The target was a PIN-like protein of the DUF5615 family, from Actinomycetota. The site studied here combined helices, strands and connecting loops, mostly near its N-terminus, and the binder was an antibody Fv. No binding was measured; every structure and effect described came from a structure prediction model.

Target sequence: MNFLVDECLSPTIAAVLRNAGHDAVHVSVLGMAGQSDDAVMAAARVRNCVVVSADTDFGELLARTNAPLPSVVLYRGREVAPTVLAELLLANLDQFDQALEHGAIVVILDDRIRVRALPLGTDREQG

Starting Fv: VH: EVQLVESGGGLVQPGGSLRLSCAASGLTSSDYSSRWVRQAPGKGLEWVSLINDLDIIYYADSVKGRFIISRHNSKNILYLQMNSLRAEDTAVYFCARINTKKFEIVWGQGTAVTVSA VL: DIQLTQSPSFLSASVGDRVTITCRASQGIRDFLAWYQQKPGRAPKLLIYAASILQSGVPSRFSGSGSGTVFTLTISSLQPEDFATYYCQQFKRFPPTFGQGTKLEIK

Modelled complex:
């Protein structure tokens, strides 16, 4: 699976994901440090990446644009070491990897994981 | 297996221009972030410029407005157009690419630029 | 810009010695630090990413540690091929600056 790790998270997360056999890159490698959340989302779509972030603005962007991609993994629990965050993602990835492949936002909390299919506006169907 | 070869360096007078090229050979893809790094004689490394695979461009303040990074449509050649050259631009210029999937850095061997009257 | 200061600037050591090089940042950069090795007449080579992650193909005698403003590169048992100049680089804030370098000579 391809991951794009956002600026708010440590590049160590990308390294741990790579050691586990995934394609993973931190935005700093792309020279995108300081780029807007819109720019990060656009890069993830082009690269077929799942965005990994702790910035809740990514959920807002997905809701506002009604976008079916990219998928987002959002950390919203207490602050822990970057290796712990990466291991938490890896330990649970089999529960939502297919959802991420098809378009989802995954929110990792201290006590649970929430998975929402994209696009978020599921009640907007017009005949 | 990707190899980078820089060319276009040489001797130029202050105020002059040079265009550096960085040609890639071997199997390549669009999954690269490309950059120029320079090293003045007997000095350390200095980052100069970057262009990523989405054409987002950055420059060091010391070269902004004078240097232009670009690449060919096929993305096999990276360029650095250097204008209004100054003595402090004298350096060996390296190109580098970072493979964004494997996080591997490929460097060229450098091309020397000398700016002197 | 974030300034990186390496110490020492010059180091002479014997084969088999443990060598430590320090990099100090002018402001906090978390673990957004890389270490490079450069041999004379050659391009730099990435050794350590994210302060402590050893790059593939780099000998295990190299290690990195630190977070925030103080970082170290350690060579646990110096080998003749480790004669080089070592640079730290931060990539937390633009522009990605390098330290001034540490030249390591083997006796």
């Amino acid at each position: 699976m391809n991951f794009l790790v956002d600026e708010c998270l440590s590049p160590t997360i990308a390294a741990v994901l790579r050691n586990a056999g995934h394609d993973a890159v931190h935005v700093s490698v792309l020279g995108m440090a300081g780029q807007s959340d819109d720019a990060v989302m656009a890069a993830a779509r082009v690269r077929n990446c799942v965005v990994v972030s702790a910035d809740t603005d990514f959920g807002e962007l997905l809701a506002r644009t009604n976008a079916p991609l990219p998928s987002v993994v959002l950390y919203r629990g207490r602050e822990v070491a970057p290796t712990v965050l990466a291991e938490l993602l890896l330990a649970n990835l089999d529960q939502f990897d297919q959802a991420l492949e098809h378009g989802a936002i995954v929110v990792i909390l201290d006590d649970r994981i929430r998975v929402r299919a994209l696009p978020l506006g599921t009640d907007r169907e017009q005949g | 297996e990707v190899q980078l070869v820089e060319s276009g360096g040489g001797l130029v007078q202050p105020g002059g221009s040079l265009r550096l090229s960085c040609a890639a050979s071997g199997l390549t893809s669009s999954d690269y972030s490309s950059r120029w790094v320079r090293q003045a004689p007997g000095k350390g490394l200095e980052w100069v410029s970057l262009i990523n695979d989405l054409d987002i461009i950055y420059y060091a303040d010391s070269v902004k407005g004078r240097f232009i990074i670009s690449r060919h449509n096929s993305k096999n050649i990276l360029y650095l157009q250097m204008n209004s050259l100054r003595a402090e631009d004298t350096a060996v210029y390296f190109c580098a690419r970072i493979n964004t999937k494997k996080f591997e850095i490929v460097w060229g061997q450098g091309t020397a630029v000398t700016v002197s009257a | 810009d974030i300034q990186l200061t390496q110490s020492p600037s010059f180091l002479s050591a014997s084969v088999g010695d443990r060598v430590t090089i320090t990099c100090r940042a002018s402001q906090g950069i978390r673990d957004f630090l890389a270490w490079y090795q450069q041999k004379p007449g050659r391009a730099p080579k990435l050794l350590i990413y994210a302060a402590s992650i050893l790059q593939s193909g780099v000998p295990s005698r190299f290690s990195g540690s630190g977070s925030g403003t103080v970082f170290t590169l350690t060579i646990s048992s110096l080998q003749p091929e480790d004669f080089a100049t070592y640079y730290c680089q931060q990539f937390k804030r633009f522009p990605p600056t390098f330290g001034q370098g540490t030249k390591l000579e083997i006796k």

Residues were numbered sequentially along each chain, not by an antibody convention. Those labelled heavy-chain or light-chain belong to the binder, and all others to the target. Each mutant carried one swap and was compared with the incumbent, the best design up to that point.

The first mutant had aspartate in place of heavy-chain Ser33, which hydrogen-bonded to the backbone of Val29. It was predicted to underperform the starting design by a wide margin. The aspartate lay against Leu30 and lost the bond, probably because a carboxylate cannot donate one as a hydroxyl does and is costly to bury beside nonpolar residues.

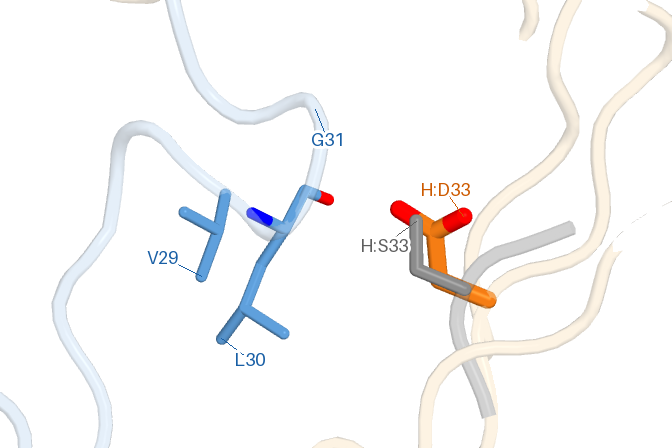
Aspartate in place of heavy-chain Ser33 near Val29, Leu30 and Gly31, with the old side chain gray, the new one orange and target residues blue. Only one of the repeated predictions is pictured each time, with dashes for its possible hydrogen bonds; some don't hold up in repeat predictions, and the text doesn't count them.

Tryptophan was next put in place of light-chain Phe32, which rested on Pro11 and His26. Modelled recognition of the target was poorer. The larger ring also reached Glu7, Ser28 and Ala33, but heavy-chain Arg35 lost its hydrogen bond to the Val29 backbone, and light-chain Ala50 and Ile53 lost their packing on Pro11 and Ala15. The swap seemed to have shifted how the whole Fv sat.

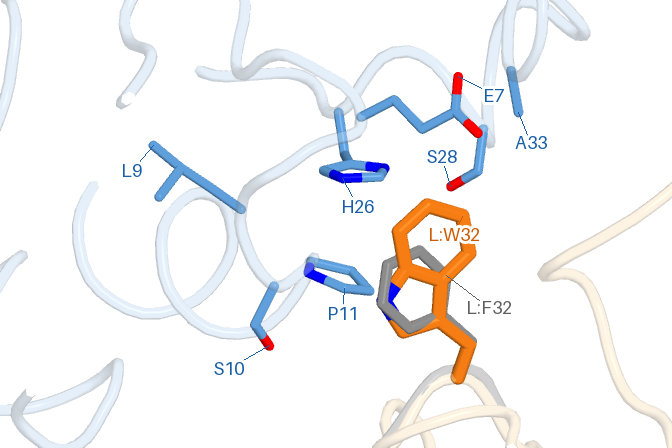
Tryptophan in place of light-chain Phe32, with Glu7, Pro11, His26, Ser28 and Ala33.

Tyrosine in place of the same Phe32 added only a hydroxyl to that ring. Relative to the incumbent, it made a poorer predicted binder. It kept the packing and hydrogen-bonded to His26 and the backbones of Glu7 and Leu9, yet the heavy-chain Arg35 bond again disappeared. The local gains apparently did not repay the disturbance elsewhere.

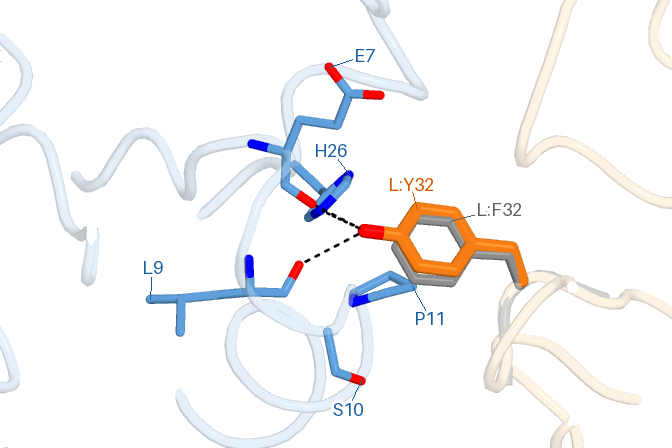
Tyrosine in place of light-chain Phe32, with Glu7, Leu9, Pro11 and His26.

Another mutant carried leucine in place of heavy-chain Ile56, a CDR-H2 residue lying against Gln35. Predicted binding was better than the incumbent's, and the swap was carried forward. Leucine packed on Met32 instead, while heavy-chain Lys101 gained a backbone-to-backbone hydrogen bond with Ala24. Branching one carbon farther out may have let the side chain reach a more suitable, nonpolar partner.

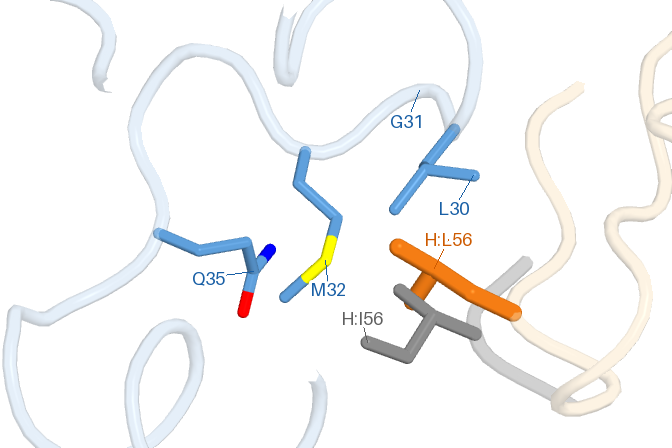
Leucine in place of heavy-chain Ile56, with Met32 and Gln35.

Histidine was then tried in place of light-chain Phe32, which now touched Ser10 as well as Pro11 and His26. In the model, this mutant fell far below the incumbent. Histidine bonded to the Leu9 backbone but kept only the Pro11 packing, and heavy-chain Arg35 and Tyr58 lost their bonds to the target backbone. All three replacement rings had thus cost the Arg35 bond and brought heavy-chain Tyr32 against Asp23, Val25 and Val29, suggesting that phenylalanine's size and lack of polar groups helped to set the pose.

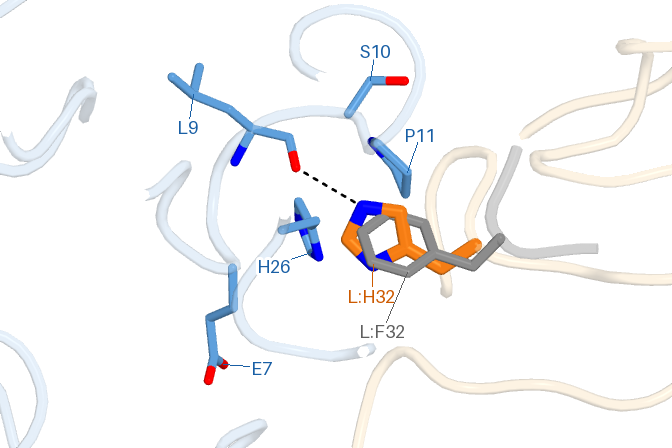
Histidine in place of light-chain Phe32, with Leu9, Ser10, Pro11 and His26.

Glutamate followed in place of heavy-chain Leu54, which packed against Ala43, Val46 and Arg47. Computed recognition improved, and this mutant became the incumbent. The glutamate only grazed Val46 and Arg47, so direct contacts did not explain the gain. A negative charge near Arg47 may have helped, although this residue formed no salt bridge.

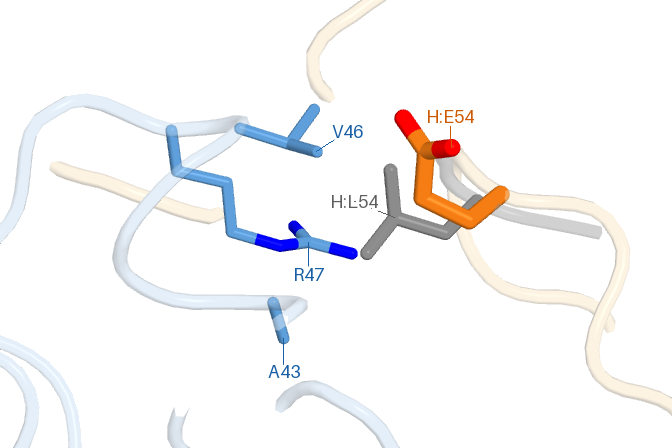
Glutamate in place of heavy-chain Leu54, with Ala43, Val46 and Arg47.

The next swap put asparagine in place of heavy-chain Tyr58, which hydrogen-bonded to Gln35 and the Gly31 backbone. It gave a roughly equivalent predicted binder, and tyrosine was retained. The shorter side chain scarcely reached Gly31 and made neither bond, implying that those bonds contributed little on balance.

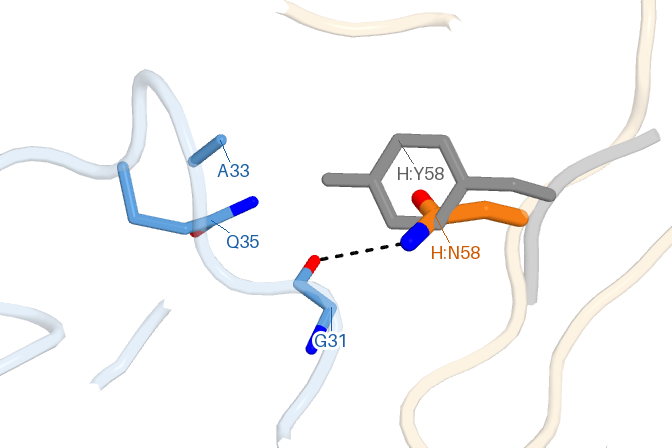
Asparagine in place of heavy-chain Tyr58, with Gly31, Ala33 and Gln35.

In CDR-H3, histidine was placed instead of heavy-chain Asn99, which had only marginal contact with Val25 and Val29. Expected binding was on par with the incumbent's, and the swap was not kept. Histidine remained just as peripheral, which probably explained the indifference; new contacts between heavy-chain Lys101 and Arg47 brought no evident benefit.

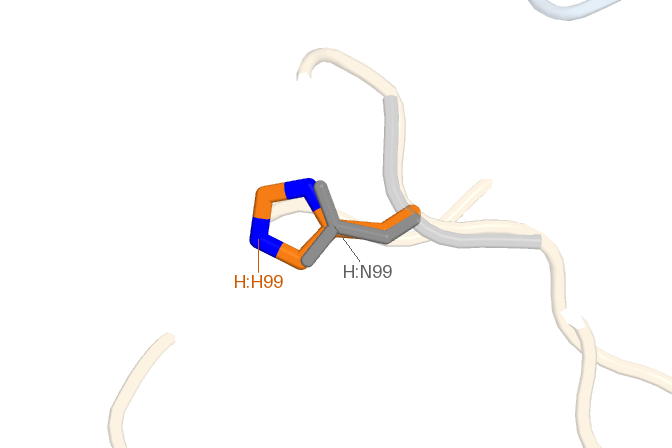
Histidine in place of heavy-chain Asn99, with no target residue near enough to be drawn.

Isoleucine was introduced in place of light-chain Phe94, whose ring lay on Gly31. The mutant about matched the incumbent in the prediction and did not displace it. Isoleucine made only glancing contact with Gly31, so the aromatic packing there appeared dispensable.

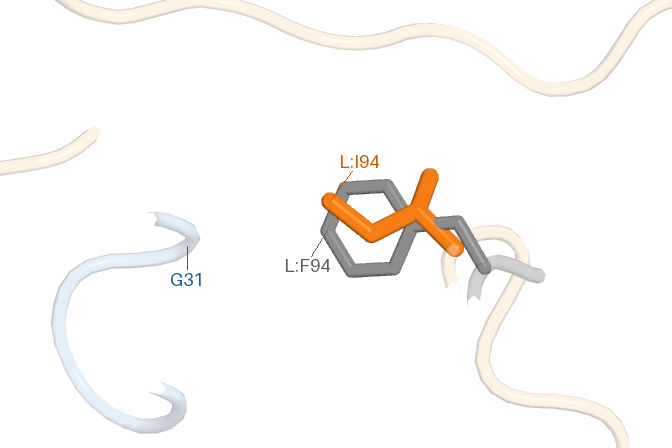
Isoleucine in place of light-chain Phe94, beside Gly31.

Aspartate in place of heavy-chain Ser33, still bonded to the Val29 backbone, was then tested in the incumbent carrying both CDR-H2 swaps. Predicted recognition was far poorer. The model could not place this Fv reliably, so no new contacts could be read, but the result agreed with a need for the serine's hydrogen bond.

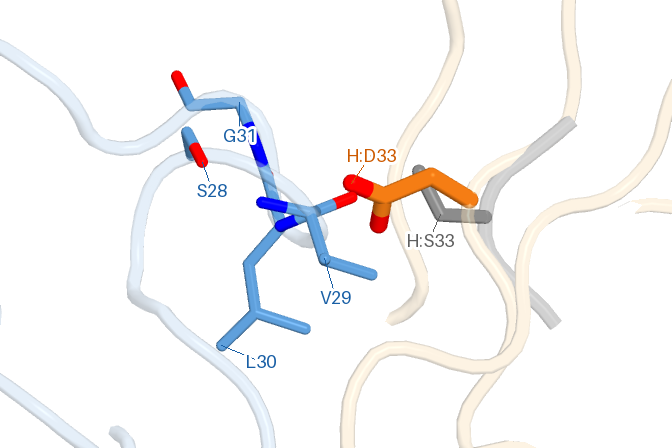
Aspartate in place of heavy-chain Ser33, overlaid on the incumbent's pose beside Ser28, Val29, Leu30 and Gly31.

A further mutant had arginine in place of light-chain Asp31, which hydrogen-bonded to Ser10 and Thr12. This made a much poorer binder in the model, with no dependable binding geometry. A long, positive side chain presumably could not replace a short carboxylate accepting bonds at the start of a helix.

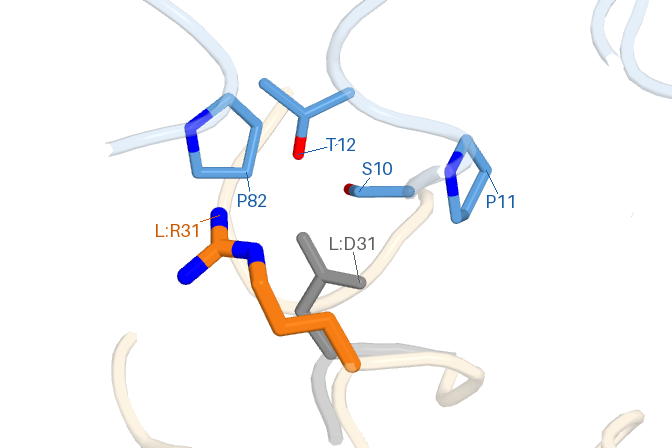
Arginine in place of light-chain Asp31, overlaid on the incumbent's pose beside Ser10, Pro11 and Thr12.

Glutamate in place of heavy-chain Ser33 set a longer acid at the contact with the Val29 backbone. Computed binding was far worse than the incumbent's, and the pose was uncertain. Since both acids were larger than serine as well as charged, crowding could not be separated from charge as the cause.

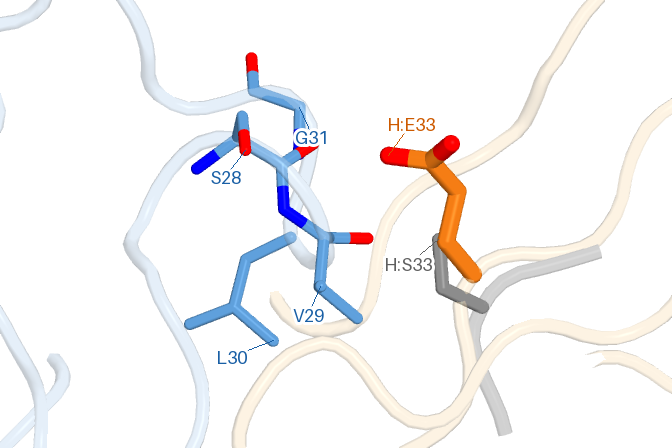
Glutamate in place of heavy-chain Ser33, overlaid on the incumbent's pose beside Ser28, Val29, Leu30 and Gly31.

Threonine in place of light-chain Asp31 offered Ser10 and Thr12 a small, neutral partner. It was predicted to underperform the incumbent severely, and no trustworthy complex emerged. Together with the arginine result, this suggested that polarity was insufficient and that the carboxylate itself mattered.

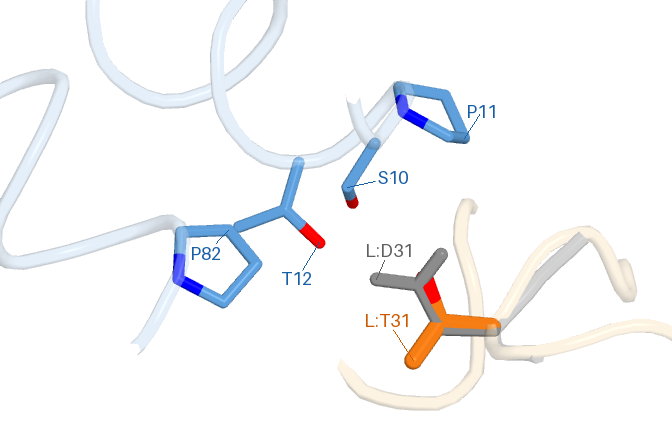
Threonine in place of light-chain Asp31, overlaid on the incumbent's pose beside Ser10, Pro11 and Thr12.

Aspartate was also put in place of heavy-chain Leu56, which rested on Met32. Modelled recognition was poorer. The aspartate left Met32 and merely brushed Arg47, while heavy-chain Tyr58 lost both hydrogen bonds. Because the Tyr58 bonds had earlier seemed expendable, the loss of nonpolar packing was the likelier cause.

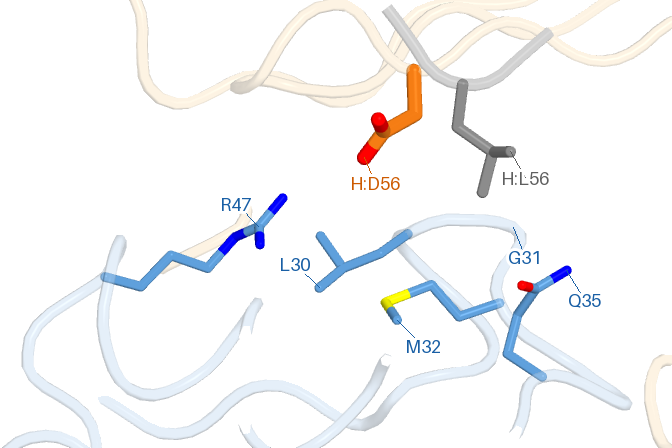
Aspartate in place of heavy-chain Leu56, with Gly31, Met32, Gln35 and Arg47.

The best design overall therefore had leucine in place of heavy-chain Ile56 and glutamate in place of heavy-chain Leu54. It was predicted to bind far better than the starting Fv, with a confidently modelled interface.

Final Fv: VH: EVQLVESGGGLVQPGGSLRLSCAASGLTSSDYSSRWVRQAPGKGLEWVSLINDEDLIYYADSVKGRFIISRHNSKNILYLQMNSLRAEDTAVYFCARINTKKFEIVWGQGTAVTVSA VL: DIQLTQSPSFLSASVGDRVTITCRASQGIRDFLAWYQQKPGRAPKLLIYAASILQSGVPSRFSGSGSGTVFTLTISSLQPEDFATYYCQQFKRFPPTFGQGTKLEIK

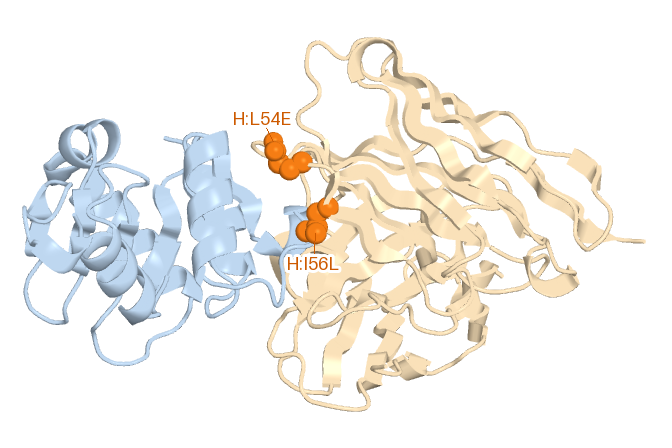
The final complex, with the target pale blue, the binder pale orange and the side chains that differ from the start shown as orange spheres.

The predictions favored a binder that held two patches at once. Along Val29 to Met32, they favored a small hydrogen-bond donor, serine, at heavy-chain 33 and nonpolar leucine at heavy-chain 56. Around Ser10, Pro11 and Thr12, they favored aspartate at light-chain 31 and phenylalanine at light-chain 32. Near Arg47, glutamate was preferred to leucine at heavy-chain 54. Heavy-chain Arg35 on the Val29 backbone, and salt bridges from heavy-chain Asp53 to Arg47 and heavy-chain Lys102 to Asp23, also featured in the final interface but were never varied. Heavy-chain 58 and 99 and light-chain 94 each tolerated the one alternative tried. The changes to avoid were acids at heavy-chain 33 or 56, loss of the carboxylate at light-chain 31, and larger or more polar rings at light-chain 32, even where these added local contacts.